Designing a minibinder against a putative gamma-glutamylcyclotransferase

The target is a putative gamma-glutamylcyclotransferase from bacteria. The site centers on a helix and the loop and strand that follow it, with part of a second helix alongside. The binder is a four-helix protein of 89 residues.

Target sequence: MELLFVYGTLQDPAVQQRLIGRIVTGTPDTLEGFFKSSMSMSEGIYPLVIPRHGHEVNGLVLEITLEELLAMDVYETSAYRRVRVPLRSGRETWVYA

Starting binder sequence: MSERERRFGEALISLYRLAVRAVKGDEEAEERKYRLKAEIHREFADDPDMVRRLKLYMLDVLKEAMKRGVDPEEALREYERAMRRFLSR

Folding the sequences together gives this model.
Amino acid sequence: MELLFVYGTLQDPAVQQRLIGRIVTGTPDTLEGFFKSSMSMSEGIYPLVIPRHGHEVNGLVLEITLEELLAMDVYETSAYRRVRVPLRSGRETWVYA
Amino acid sequence: MSERERRFGEALISLYRLAVRAVKGDEEAEERKYRLKAEIHREFADDPDMVRRLKLYMLDVLKEAMKRGVDPEEALREYERAMRRFLSR
């Protein structure tokens, strides 16, 4: 199982059902040292987190399978990279940033 | 199916193959994955409906494979076969 920190539309159970194929109960957590911004692309406006000292982003940690994570790697827009980060809780998770 | 749709569908297959290799520790595949994602964006972002439709088709195929408990390599082969049949319609 993999841990994924989500701060955009994947927090919505309806989006989880559509993209992952199941609703994933998430647990609240916080990404410190980042600022939640947005980015315009041809497909629409997407949330993005940018390193910024003194800021934080609230979100959810989802427990997903490796296969689900691989499918998300292909689905996500080219603007994101998947990186490993520590959260306020002390958990290490993946994040698209 | 248009030639452009076929090219994009093939690019998605290549991208998923790189993702499977990358998760197994292939650092070169990880970097190629991001380069290919950027190339795909530059070429196909002007047709967001096609991009979304084929990506959602990919997710549908992969979700079905995951219900059967197949490993990532088998899921890749199933996706490749399914997508190529889809693109030939």
């Amino acid at each position: 199982m993999e841990l994924l920190f989500v701060y955009g539309t994947l927090q919505d159970p309806a989006v989880q059902q559509r993209l992952i194929g199941r609703i994933v109960t998430g647990t609240p957590d916080t990404l410190e040292g980042f600022f939640k911004s947005s980015m315009s692309m041809s497909e629409g406006i997407y949330p993005l987190v940018i390193p910024r000292h003194g800021h934080e982003v609230n979100g959810l940690v989802l427990e997903i399978t490796l296969e689900e994570l691989l499918a998300m790697d292909v689905y996500e827009t080219s603007a994101y990279r998947r990186v490993r980060v520590p959260l306020r809780s002390g958990r290490e998770t993946w994040v698209y940033a | 199916m248009s030639e452009r749709e076929r090219r994009f569908g093939e690019a998605l297959i290549s991208l998923y193959r790189l993702a499977v290799r990358a998760v197994k520790g292939d650092e070169e595949a990880e970097e190629r994955k991001y380069r290919l994602k950027a190339e795909i964006h530059r070429e196909f972002a002007d047709d967001p409906d096609m991009v979304r439709r084929l990506k959602l088709y990919m997710l549908d195929v992969l979700k079905e494979a995951m219900k059967r408990g197949v490993d990532p390599e088998e899921a890749l082969r199933e996706y490749e076969r399914a997508m190529r049949r889809f693109l030939s319609r």

At the start, binder helices 1 and 3 cover the target helix running from L66 to Y75, helix 4 meets its beginning, and helix 2 follows the more polar target stretch from E76 to R82. Below, target residues are marked as such, and all others belong to the binder. Each design is made from, and compared with, the best one so far, called the template. All structures, and all verdicts on whether binding rises, falls or holds, are computed rather than measured.

1. Changing A to S at position 38 and R to M at position 52 is computed to be unfavorable. R52 sits near the like charge of target R18, and methionine removes that pairing without finding a lasting contact. S38, like the alanine, only grazes the target. Elsewhere Y34 gains packing but loses its hydrogen bond to the backbone of target R82, which may contribute.

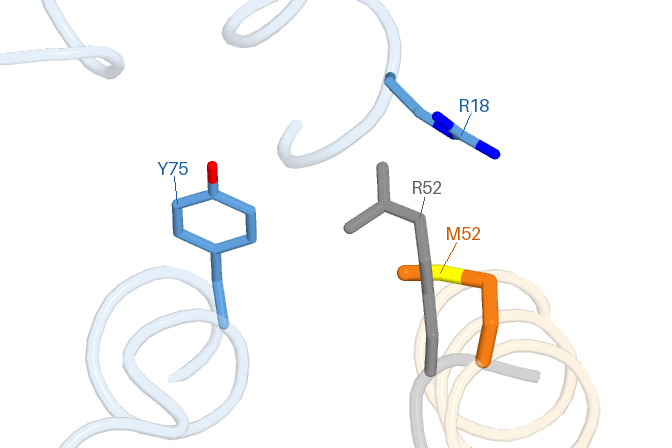
R to M at position 52 near target R18 and Y75, with the old side chain gray, the new one orange and target residues blue. Only one of the repeated predictions is pictured each time, with dashes for its possible hydrogen bonds; the text follows the consensus of the predictions, so the two can differ.

2. This design changes Y to H at position 16, A to E at 19, P to S at 48 and M to S at 66. Computed binding goes down sharply, and no reliable complex emerges. In the template, Y16 rests on target L70 and V74, and M66 on target E67 and E68. Smaller polar replacements plausibly give up that packing.

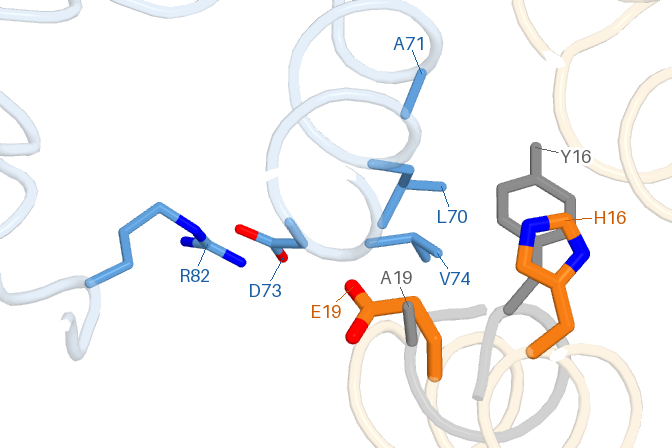
Y to H at position 16 and A to E at 19, laid onto the template's pose, with target L70, D73 and V74.

3. The changes are A to N at position 19, L to S at 59, M to A at 66 and P to L at 72. Together they are predicted to be damaging. L59 nestles among target L19, A71, M72 and Y75, whereas serine scarcely reaches the first of these, and A66 drops the methionine's contacts. These losses seem to outweigh a new hydrogen bond from N19 to target D73 and broader packing by L72.

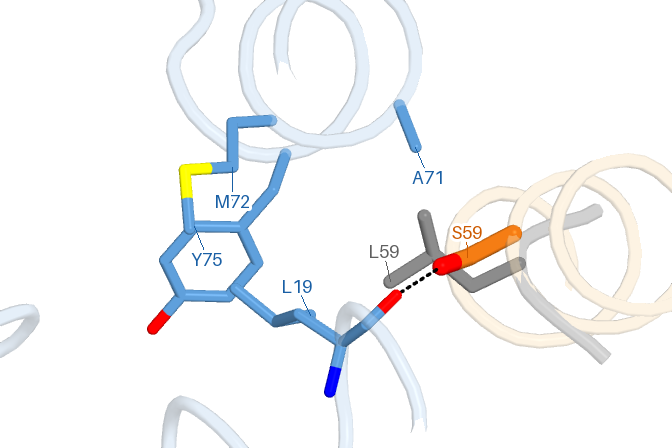
L to S at position 59, with target L19, A71, M72 and Y75.

4. Changing V to T at position 23 and H to E at position 41 is computed to be favorable. T23 lies against target L66 and L70 just as valine did. H41 leaned on target M41 and S78, while E41 hydrogen bonds to both the backbone and the side chain of target S78. A carboxylate is well suited to accepting bonds from an amide and a hydroxyl together. This design becomes the template.

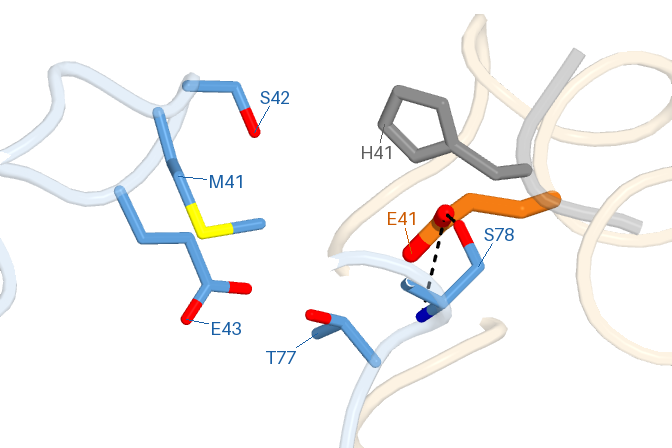
H to E at position 41, with target M41, T77 and S78.

5. With E to I at position 31 and E to N at position 41, computed binding goes down steeply. Isoleucine cannot keep the salt bridge from E31 to target R81, and the shorter, neutral N41 no longer bonds to target S78. Helix 2 thus loses polar anchors at both ends, and their separate costs cannot be told apart.

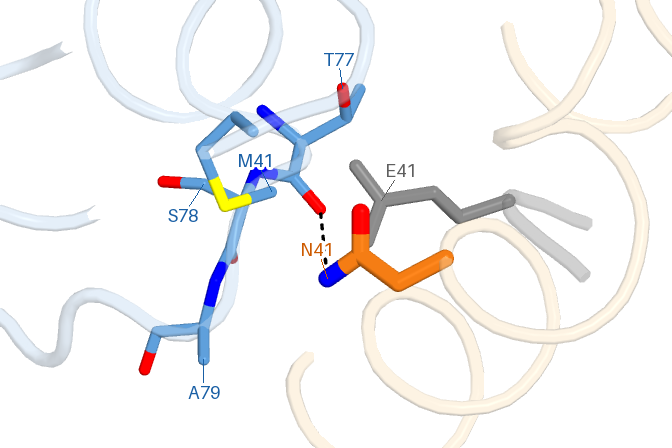
E to N at position 41, with target M41, T77, S78 and A79.

6. A single change, K to F at position 55, is predicted to be severely damaging. K55 lies along target Y75 and hydrogen bonds to its backbone, but the variant cannot be placed with confidence. Lysine offers a flexible hydrocarbon stem tipped with a donor. A phenyl ring lacks that donor and may also be too bulky here.

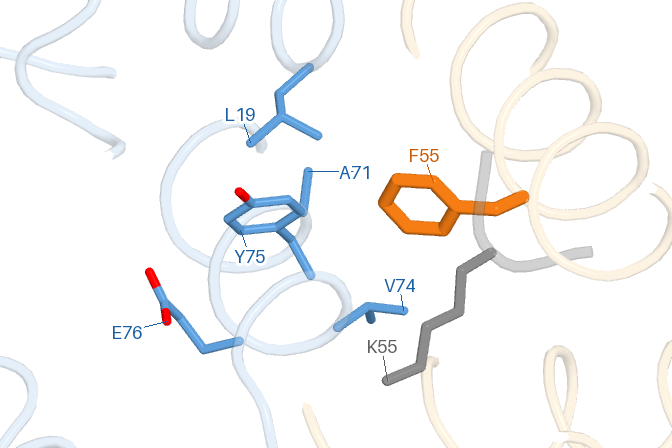
K to F at position 55, with target V74, Y75 and E76.

7. Changing E back to H at position 41 is computed to be unfavorable. The hydrogen bonds to target S78 disappear, and histidine only brushes target M41, S42 and T77. Because T23 stays in place, this comparison isolates position 41 and shows that the glutamate itself contributes to the predicted advantage of design 4.

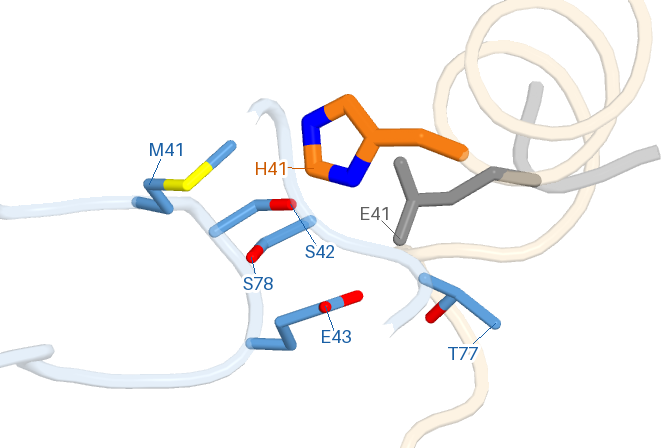
E to H at position 41, with target M41, S42, T77 and S78.

8. The pair A to N at position 38 and E to L at position 41 is predicted to be damaging. N38 remains at the fringe of the interface. L41 settles against target T77 and A79 but cannot hydrogen bond to target S78, suggesting that nonpolar contact is a poor substitute on this loop.

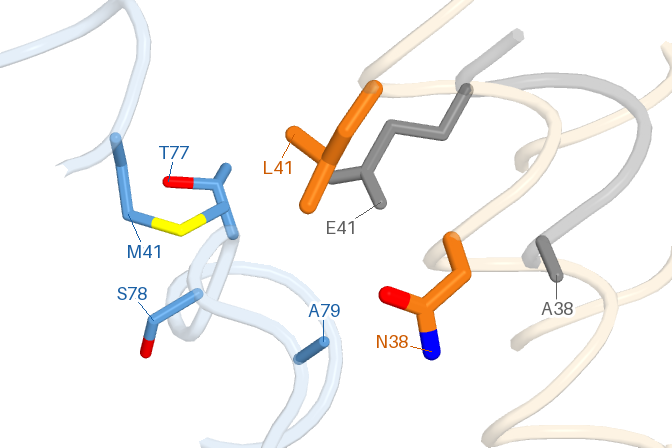
E to L at position 41 and A to N at 38, with target T77, S78 and A79.

9. With L to A at position 15, computed binding goes up. Leucine touched target V74, and alanine has no stable contact. The rest of helix 1 trades partners: A19 meets target D73, V20 meets target L70 and T23 hydrogen bonds to target R82, while some earlier contacts lapse. The smaller residue may let the helix settle differently, though the contacts do not clearly explain the gain. A15 is carried forward.

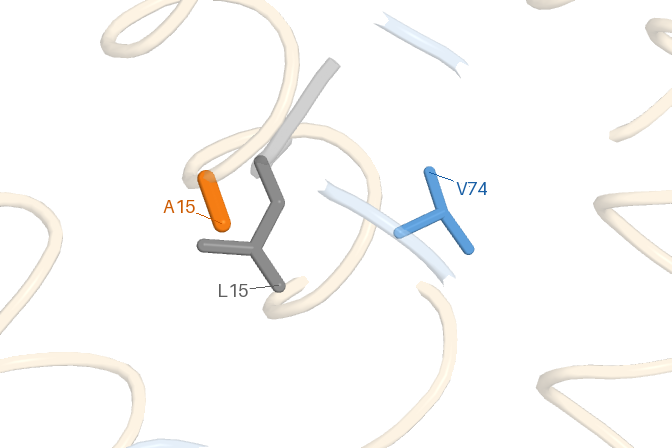
L to A at position 15, with target V74.

10. This design changes A to G at position 45, Y to K at 57, K to Q at 63 and A to M at 75. It is predicted to be advantageous and becomes the template. Q63 keeps the lysine's packing against target I20 and G21, while its hydrogen bond moves from the backbone of target R18 to that of target L19. M75 newly reaches target E67, G45 skims target S42, and position 57 stays out of contact. Added packing and less positive charge near target R18 could both help, but neither is isolated.

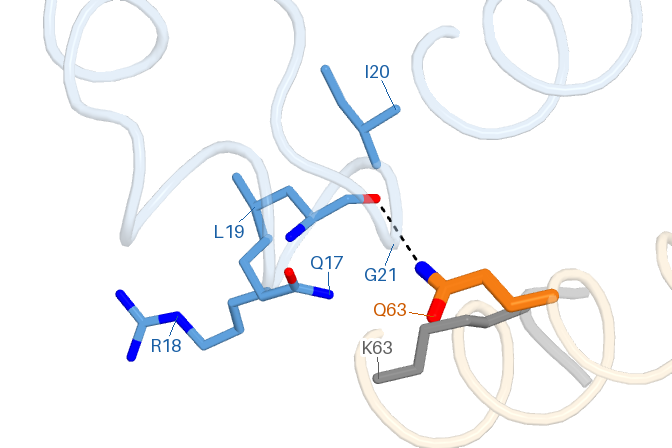
K to Q at position 63, with target R18, L19, I20 and G21.

11. Changing K to Y at position 37 and M to L at position 66 is computed to be strongly unfavorable. K37 donates hydrogen bonds to the backbone of target D73 and E76. Y37 loses these, although its own backbone bonds to target S78. The salt bridge from K33 to target D73 and the bond from E41 to the target backbone also go. L66 keeps the methionine's partners and adds target I20, so position 37 is the likelier cause.

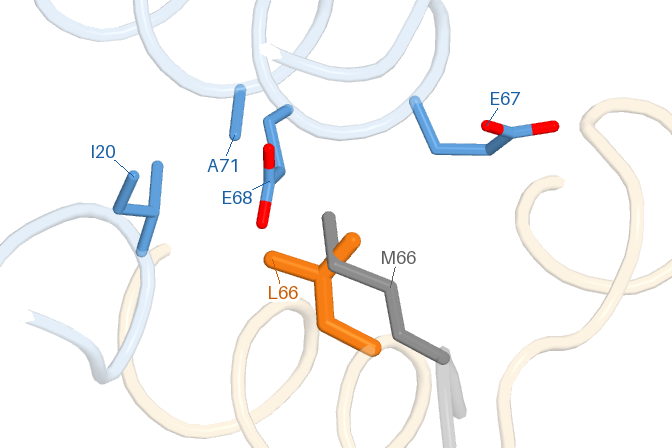
M to L at position 66, with target I20, E67, E68 and A71.

12. Here the changes are Y to H at position 34, E to K at 41, L to M at 56 and L to I at 59. Computed binding goes down. K41 gives up the bonds to target S78, and the beta-branched I59 exchanges target A71 and M72 for target V74. H34 bonds to target R81 instead of the backbone of target R82, and M56 reaches target R18. The result fits the earlier losses of E41, though the other changes may share in it.

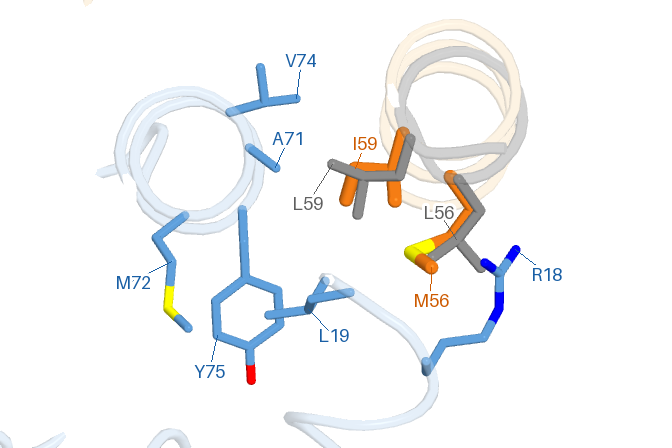
L to I at position 59 and L to M at 56, with target R18, L19, A71, M72 and Y75.

13. The combination of L to M at position 59 and M to Q at position 75 is predicted to be tolerated, with about the same result as the template. M59 retains target L19, A71 and Y75 while losing target M72, and Q75 still lies against target E67. Side chains of similar size apparently serve at both positions. Neither change is carried forward.

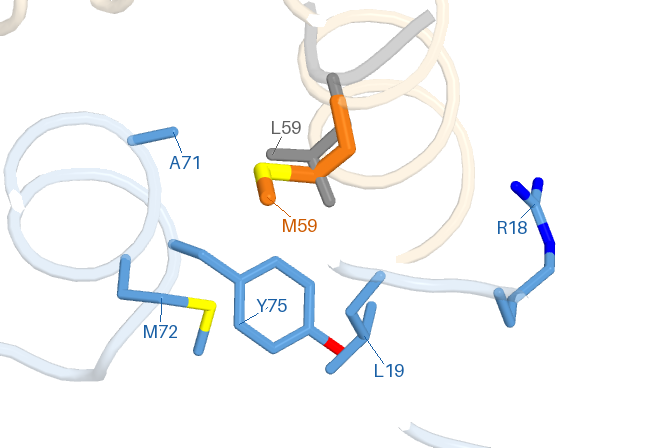
L to M at position 59, with target L19, A71, M72 and Y75.

14. This design changes E to M at position 41, K to L at 55, L to K at 56 and L to Q at 59. It is computed to be highly unfavorable and yields no trustworthy binding mode. The side chains that bonded to target S78 and Y75 become nonpolar, while a polar amide replaces the leucine in the hydrophobic patch by target L19. Any of these mismatches could contribute.

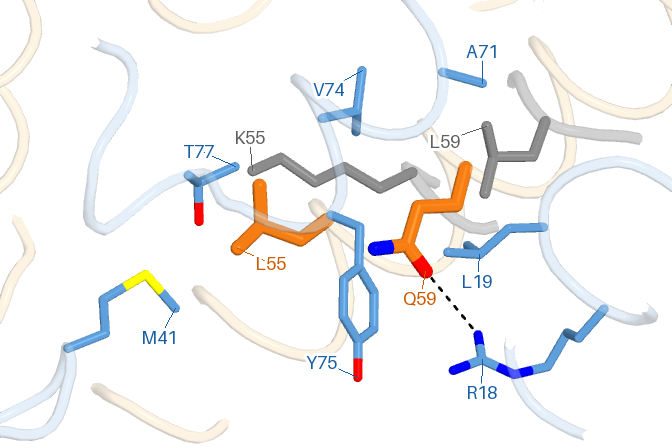
L to Q at position 59 and K to L at 55, with target L19, A71 and Y75.

15. With Y to W at position 16, T to N at 23, E to W at 31 and K to R at 37, computed binding goes far down. The binder's placement is uncertain, so only the old contacts offer clues. Tryptophan cannot replace the salt bridge to target R81, and arginine, though still positive, may not fit where lysine meets the backbone of target D73 and E76.

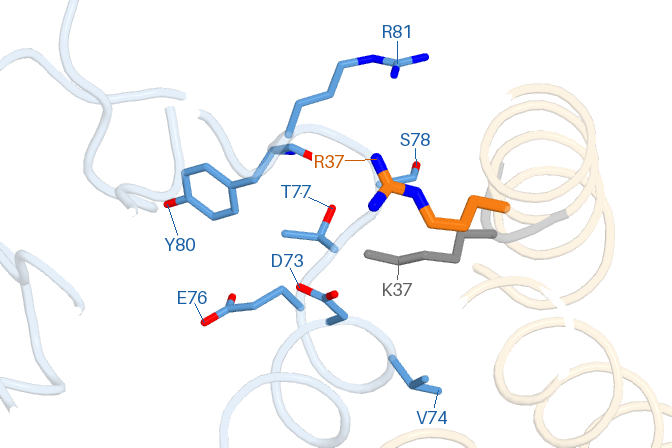
K to R at position 37, laid onto the template's pose, with target D73, E76 and S78.

16. Changing L to R at position 12, Y to S at 16, L to Y at 59 and L to P at 62 is predicted to be very damaging. No dependable complex is found. Y16, L59 and L62 together cover target L70, A71, V74 and Y75 in the template. Serine probably leaves a gap, tyrosine may crowd the leucine's niche, and proline is likely to distort helix 3.

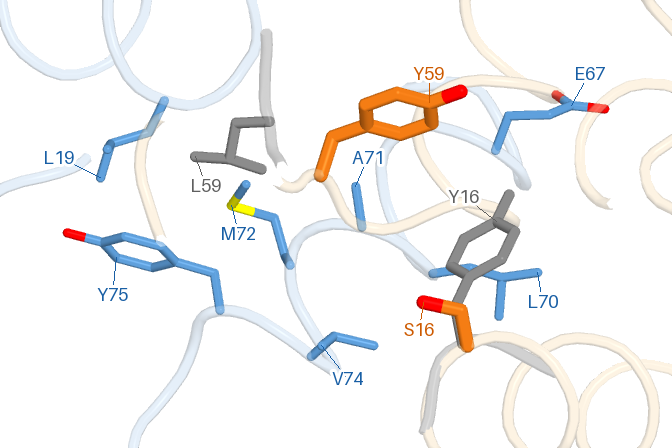
L to Y at position 59 and Y to S at 16, laid onto the template's pose, with target L19, L70, V74 and Y75.

17. The changes are V to P at position 20, E to A at 41, P to A at 48 and P to K at 72. Computed binding goes down greatly, leaving the binder without a well-defined position. Of the replaced residues, only E41 has substantial contacts, with target T77 and S78. Losing them may combine with a proline's disruption of helix 1.

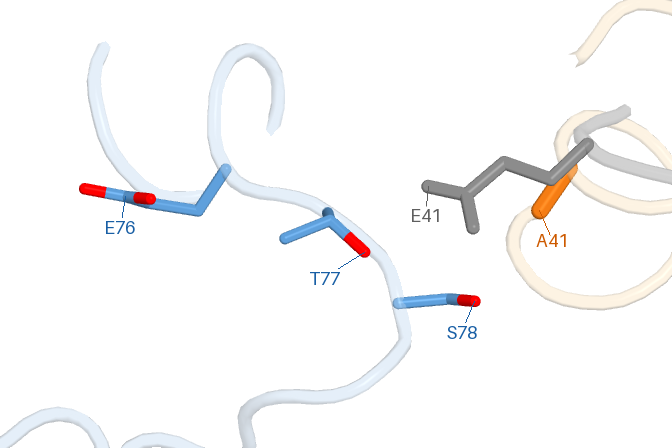
E to A at position 41, laid onto the template's pose, with target E76, T77 and S78.

18. Changing T to S at position 23 and P to L at position 72 is computed to be favorable, and both changes are kept. S23 preserves contact with target L66 and L70. P72 only grazed the target in this template, whereas leucine rests on target E67 and L70, and Y16 additionally reaches target A71. The leucine's reach is a plausible reason, though it is not tested alone. In design 3, other changes may have masked its effect.

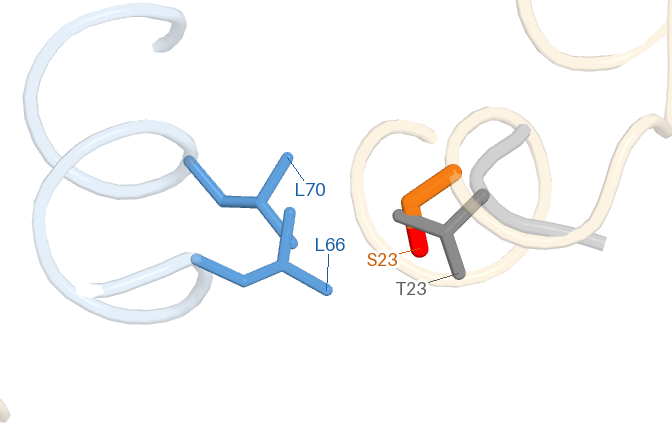
T to S at position 23, with target L66 and L70.

Design 18 is the best overall, with a confidently modelled interface and predicted binding far better than at the start. It carries A15, S23, E41, G45, K57, Q63, L72 and M75 in place of the original residues.

Final binder sequence: MSERERRFGEALISAYRLAVRASKGDEEAEERKYRLKAEIEREFGDDPDMVRRLKLKMLDVLQEAMKRGVDLEEMLREYERAMRRFLSR

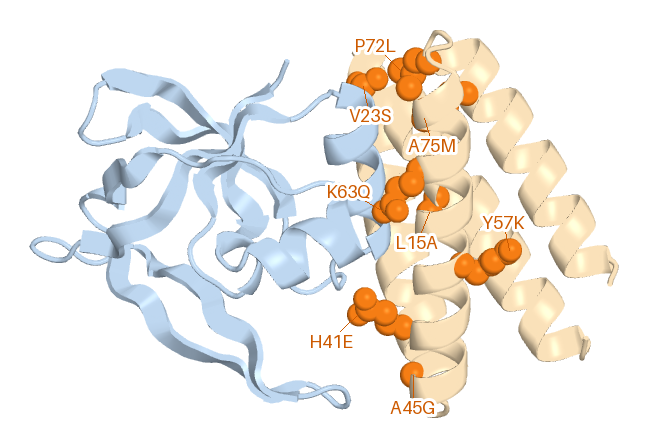
The whole final complex, with the target pale blue, the binder pale orange and side chains that differ from the start as orange spheres.

Against this target, the predictions favor a hydrophobic center bordered by specific hydrogen bonds. Y16, M58, L59 and L62 cover the nonpolar face of the main target helix, with leucine or methionine suiting position 59. Beside them, position 15 does better with alanine than leucine, and position 23 accepts a small side chain. M66, L72 and M75 extend the packing around target E67, while Q63 bonds to the backbone of the neighboring target helix.

Along the polar edge, the predictions favor glutamate at 41 for target S78, lysines at 37 and 55 for the target backbone, and retaining the salt bridges from E31 to target R81 and from K33 to target D73. The evidence is most direct at positions 15, 41 and 55, which were changed alone, while the rest is inferred from contacts and combined changes. The predictions argue against replacing E41, putting aromatic rings in place of the lysines at 37 and 55, making position 59 polar, or introducing proline within the contacting helices.